Side-chain edits in a minibinder against a cyclic nucleotide-binding domain

The starting design was a three-helix minibinder of 73 residues, set against a cyclic nucleotide-binding domain-containing protein from Rhodoligotrophos.

Target sequence: MSVRSRVELLRHIPLFADAADAHLQLLAFAMESIEIETGETLIREGELGQNAFLLEDGTAEITQTKDGEERVIGVAERGACIGELSMVANLPYNVSVTAVTPVRSLRLSRQLFYRVAEEFPDFAEIILGAVTSRVDQSLDELRSVERMFRQARPFTRP

Starting binder: MAAFASSARAMFLYFALDPEDAREAREMLREYYEMLEELSEKLKKLRERLENVGGGEERREVLKDFLEFLRRR

The binder's middle helix lay along the target helix bearing Val135, Leu139 and Leu142. Its first helix reached the target's strands near Ile73, and its third covered the target's Tyr114 and Pro121. Below, residues belong to the binder unless assigned to the target. Every structure was predicted and every binding outcome inferred from those predictions, with nothing measured. Each trial was built on and compared with the reference, the best design so far.

1. On this prediction, R47M+L70Y would make binding weaker. In the middle helix, Met47 kept the arginine's contact with target Leu128 but exchanged target Thr132 for Gly129. In the third, Tyr70 added contacts with target Tyr114 and Arg110, while Leu67 left target Ala124. The larger ring may have displaced that helix, although neither edit was tested alone.

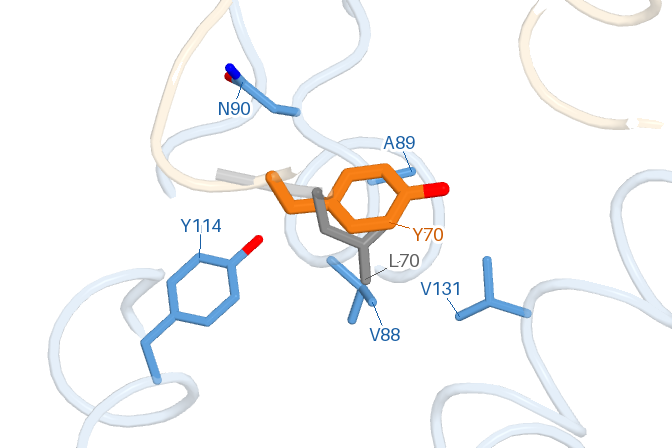
L70Y is shown near target Ala89 and Tyr114, with the old side chain gray, the new one orange and target residues blue. Dashes in these pictures mark polar contacts in a single prediction; the discussion ignores those that don't recur across predictions.

2. The L39I+R59M variant, modelled with the target, seemed about as good a binder. Ile39 stayed against target Val135 and also reached target Leu91. Met59, in the third helix, gave up the arginine's salt bridges to target Asp122 and Glu125, suggesting that these were dispensable or their loss was offset.

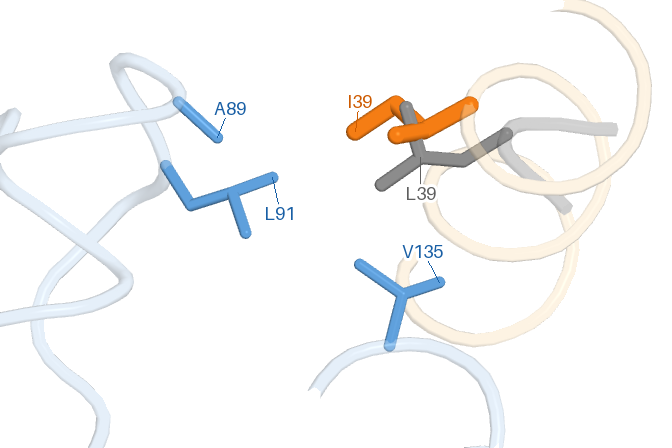
L39I is shown among target Ala89, Leu91 and Val135.

3. Y32W+R71K probably improved binding, as modelled, and became the reference. In the middle helix, Trp32 retained the tyrosine's contact with target Leu142 and extended to target Asn94. Lys71 preserved the salt bridge to target Glu118 but lost both a backbone hydrogen bond and a like-charge approach to target Arg110. Broader ring contact or reduced repulsion could explain the gain.

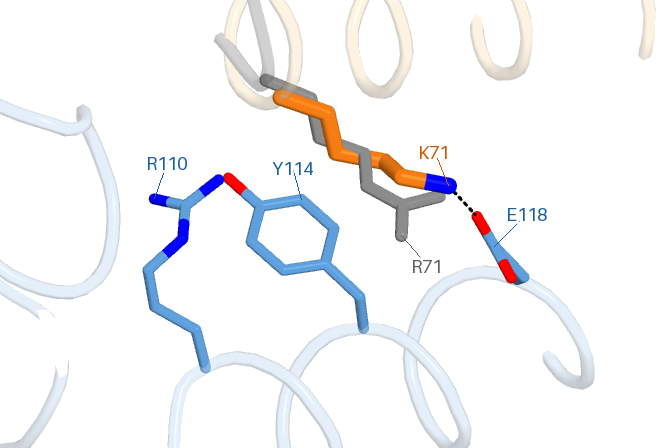
R71K appears beside target Arg110, Tyr114 and Glu118.

4. L36V+R59Y was predicted to make the binder hold its target far less well. The shorter Val36 remained against target Leu139 but traded target Val135 for Leu142. Tyr59 replaced the arginine's salt bridges with a hydrogen bond to target Glu125. Since losing those bridges had been tolerated earlier, poorer filling at position 36 or the tyrosine's bulk was the likelier cause.

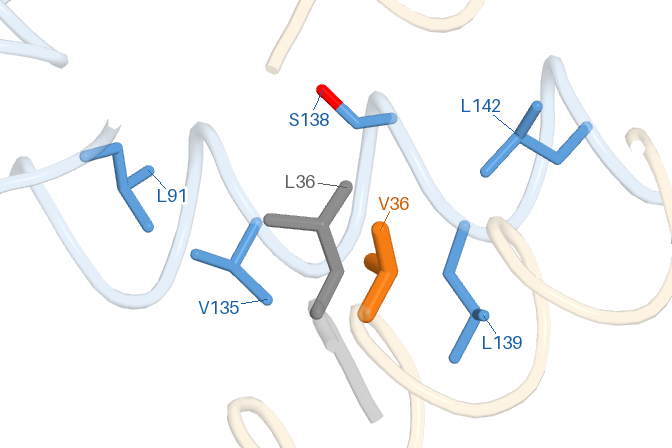
L36V is drawn with target Val135, Leu139 and Leu142.

5. For L63P+E68Q, the computed affinity declined steeply. Leu63 had rested against target Pro121, Ala124 and Glu125, and Glu68 near target Glu118. The variant could not be placed reliably, leaving its contacts unknown. Proline lacks the amide hydrogen that a helix needs and plausibly disrupted the third helix.

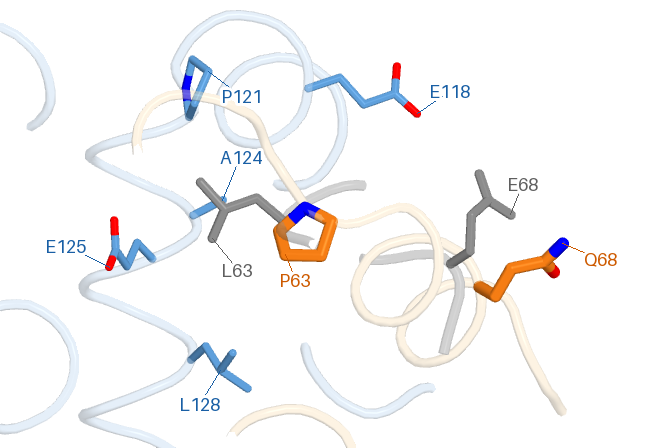
L63P+E68Q is shown with target Glu118, Pro121, Ala124 and Glu125.

6. A3F+F15W was expected to bind about as tightly as the reference. In the N-terminal loop, Phe3 met target Val95 in place of the alanine's backbone hydrogen bond to target Asn94. In the first helix, Trp15 kept target Lys66 but lost target Arg71. The larger side chains apparently brought no net benefit.

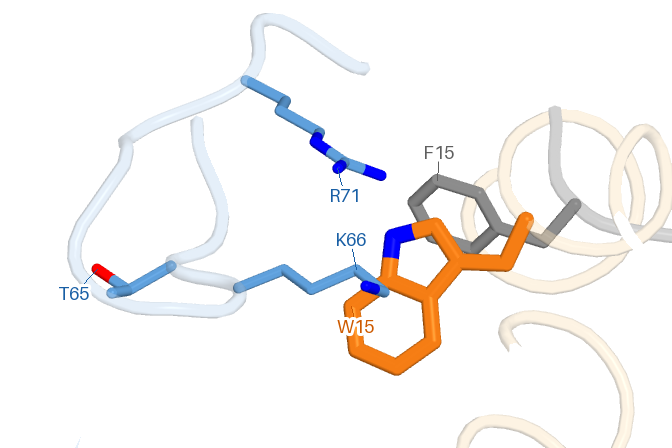
F15W appears near target Thr65, Lys66 and Arg71.

7. By prediction, A3F+L46Q would leave binding much the same. Phe3 again lost the bond to target Asn94, this time lying against target Ile82, Gly83 and Val95. Gln46, in the middle helix, reached target Leu128 where leucine had lacked a consistent partner. Losses elsewhere, including that of Leu36 against target Val135, may have cancelled these additions.

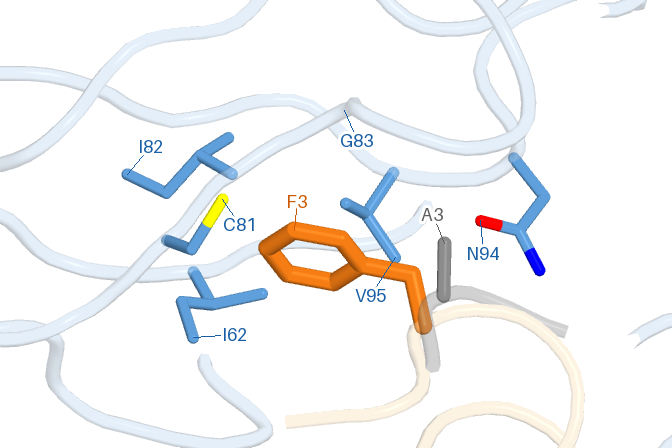
A3F is shown among target Ile82, Gly83, Asn94 and Val95.

8. Modelled in complex, A10L+D21N seemed little different as a binder. Leu10 touched target Ile73, as alanine had. Early in the middle helix, Asn21 swapped a salt bridge to target Lys66 for a hydrogen bond and removed a like charge near target Asp67. Lost attraction and relieved repulsion may have balanced.

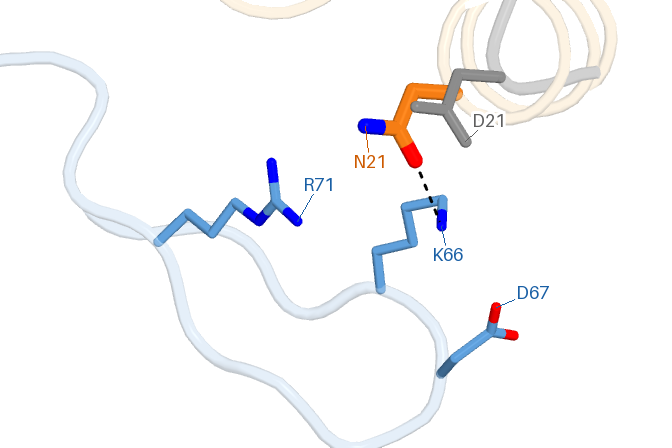
D21N is drawn beside target Lys66, Asp67 and Arg71.

9. E24Q+L43S probably impaired binding, according to the model. Gln24 gave up a salt bridge to target Lys66 and hydrogen-bonded to target Asp67. Farther along the middle helix, Ser43 bonded to target Thr132 but abandoned the leucine's contact with target Val131. A small polar group may have been a poor substitute on this hydrophobic patch.

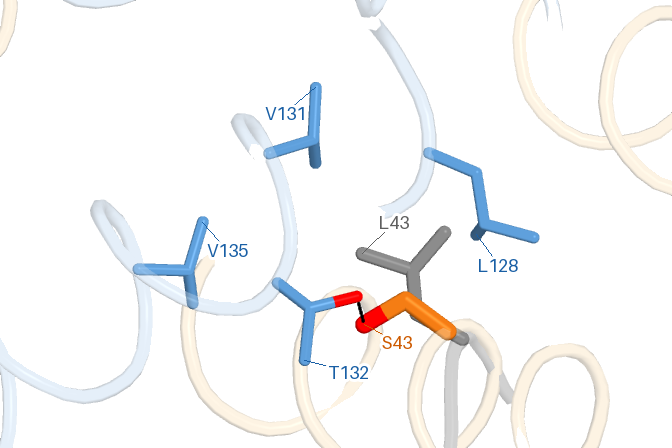
L43S appears with target Leu128, Val131, Thr132 and Val135.

10. A2S+A3D made the design bind far better in the prediction, and both edits joined the reference. Ala2 had only grazed target Arg134, whereas Ser2 lay against target Ile82 and formed hydrogen bonds with target Asn94 and the backbone of target Cys81. Asp3 kept its backbone bond to target Asn94 and added a salt bridge to target Arg134. Together they plausibly anchored the N-terminal loop.

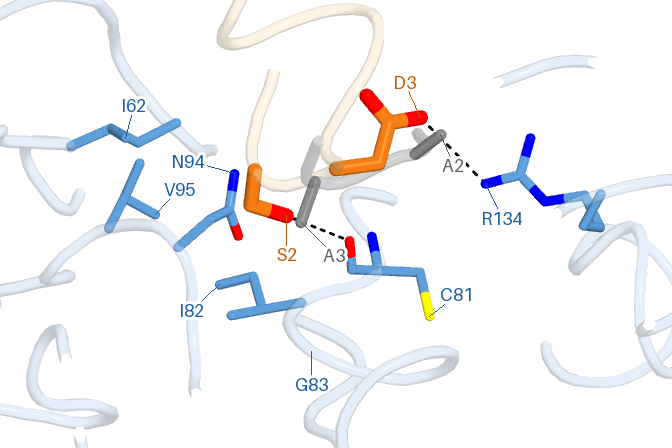
A2S+A3D is shown near target Cys81, Asn94 and Arg134, with the old binder superimposed on the new pose.

11. For R9Y+L39I, the predicted affinity declined. Tyr9, in the first helix, touched target Met148 instead of pairing charges with target Glu141. Ile39 kept target Leu91 but lost target Val135, and Ser2 lost its anchoring contacts. The earlier tolerance of L39I pointed tentatively to the missing arginine.

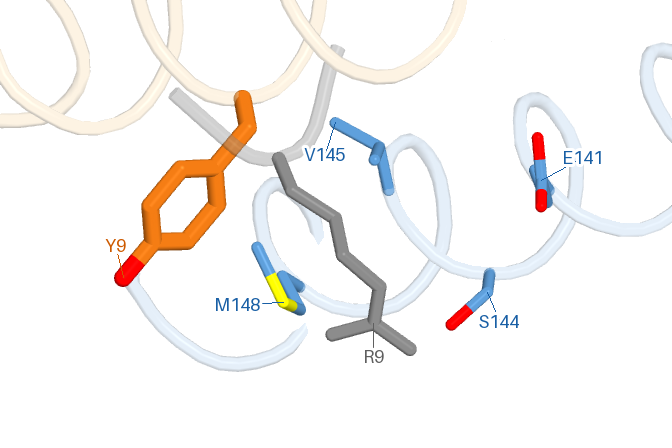
R9Y is drawn with target Glu141, Val145 and Met148.

12. F4L+F15M was expected to bind far more weakly than the reference. Phe4 had nestled among target Leu85, Leu91 and Asn94, whereas leucine only brushed target Asn94 and Ser138. Met15 left target Arg71 and Ile73 for target Phe149, and Ser2 again came loose. One or both rings probably helped seat the first helix.

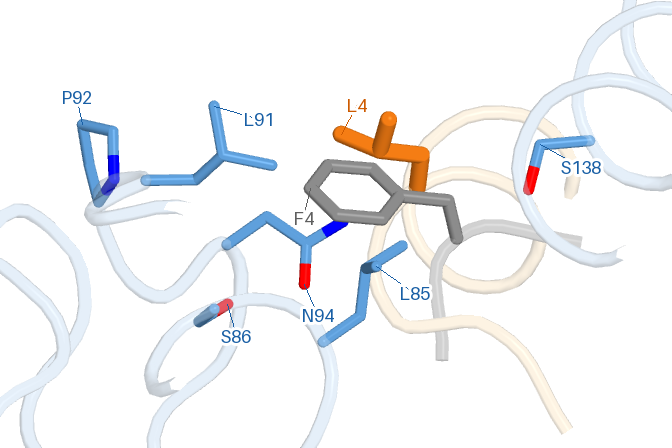
F4L appears among target Leu85, Leu91, Asn94 and Ser138.

13. On this prediction, E24M+L29F would make binding much weaker. Met24 stayed against target Lys66 and removed a like charge near target Asp67. Leu29 had fitted against target Val145 and Phe149, but phenylalanine found no lasting partner, and the distant Ser2 contacts disappeared. The ring may have been too bulky, shifting the binder.

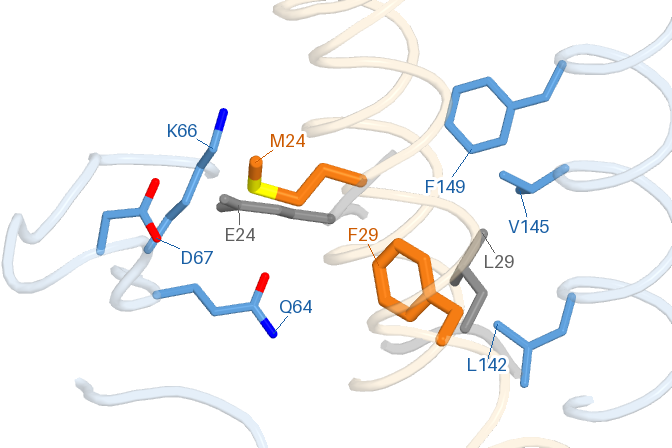
E24M+L29F is shown with target Lys66, Asp67, Val145 and Phe149.

14. The modelled F15W+M28I variant seemed to bind about as well as the reference. Trp15 retained target Arg71 and exchanged target Ile73 for Gln64 and Lys66, consistent with room for either aromatic ring. Position 28, in the middle helix, only skimmed the target with either side chain.

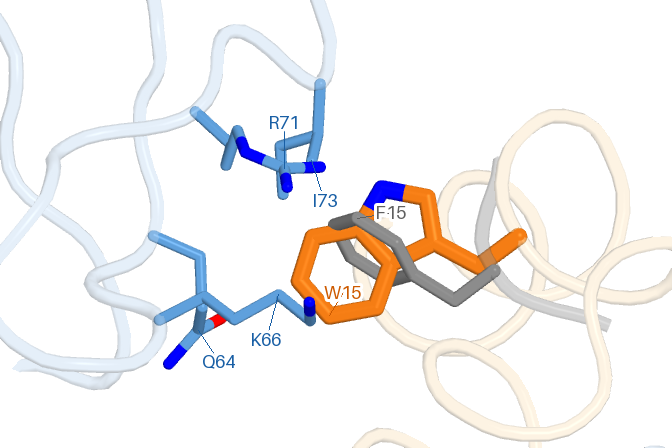
F15W is drawn near target Gln64, Lys66, Arg71 and Ile73.

15. A10V+F12L probably impaired binding severely, as computed. Val10 lost the alanine's contact with target Ile73. Phe12 had spanned target Met148, Phe149 and Ala152, while Leu12 reached only target Val145, and N-terminal contacts also fell away. Leucine had been tolerated at position 10, so the lost ring or valine's poor helix-forming tendency was a likelier cause than added size.

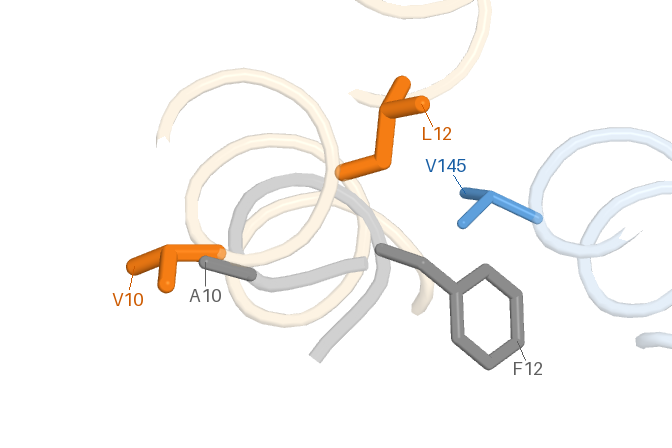
A10V+F12L is shown with target Val145, the old binder overlaid on the new pose.

16. L50K+F66Y was predicted to make the design bind less well. Lys50, late in the middle helix, turned a contact with target Glu125 into a salt bridge. In the third helix, Tyr66 hydrogen-bonded to target Thr132 but left target Ile127, while Leu43 lost target Val131. The new polar contacts apparently did not repay the disturbed hydrophobic fit.

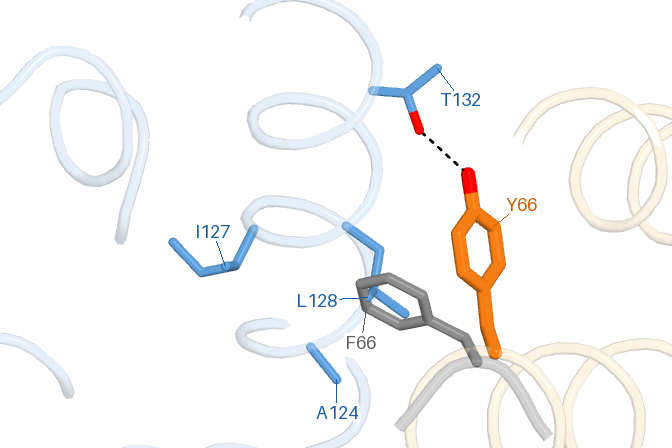
F66Y appears beside target Ile127, Leu128 and Thr132.

The best design overall came from trial 10. It carried A2S+A3D+Y32W+R71K and was predicted, with a confidently modelled interface, to bind far better than the start.

Final binder: MSDFASSARAMFLYFALDPEDAREAREMLREWYEMLEELSEKLKKLRERLENVGGGEERREVLKDFLEFLKRR

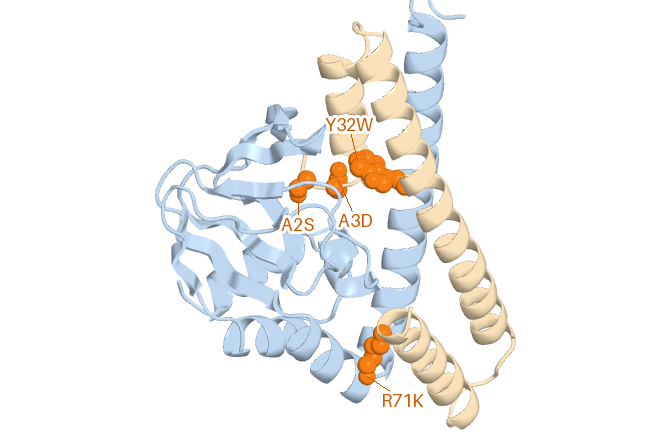
The final complex is shown with the target pale blue, the binder pale orange and the A2S+A3D+Y32W+R71K side chains as orange spheres.

Against this target, the predictions favored a polar N-terminal anchor: a small hydrogen-bonding residue at position 2 facing target Cys81, together with an acid at position 3 facing target Arg134. They also favored Trp32 with Lys71, though neither pair was separated. The helices appeared to rely on aromatic rings at positions 4, 12, 15 and 66, leucines at 29, 36, 43 and 63, and a positive charge at 9 opposite target Glu141, all inferred from paired edits. Positions 21, 28 and 46 seemed more permissive. The predictions argued against proline within the third helix, shrinking well-seated hydrophobic side chains, enlarging Leu29, and trading hydrophobic fit for polar contacts along the target helix from Glu125 to Thr132.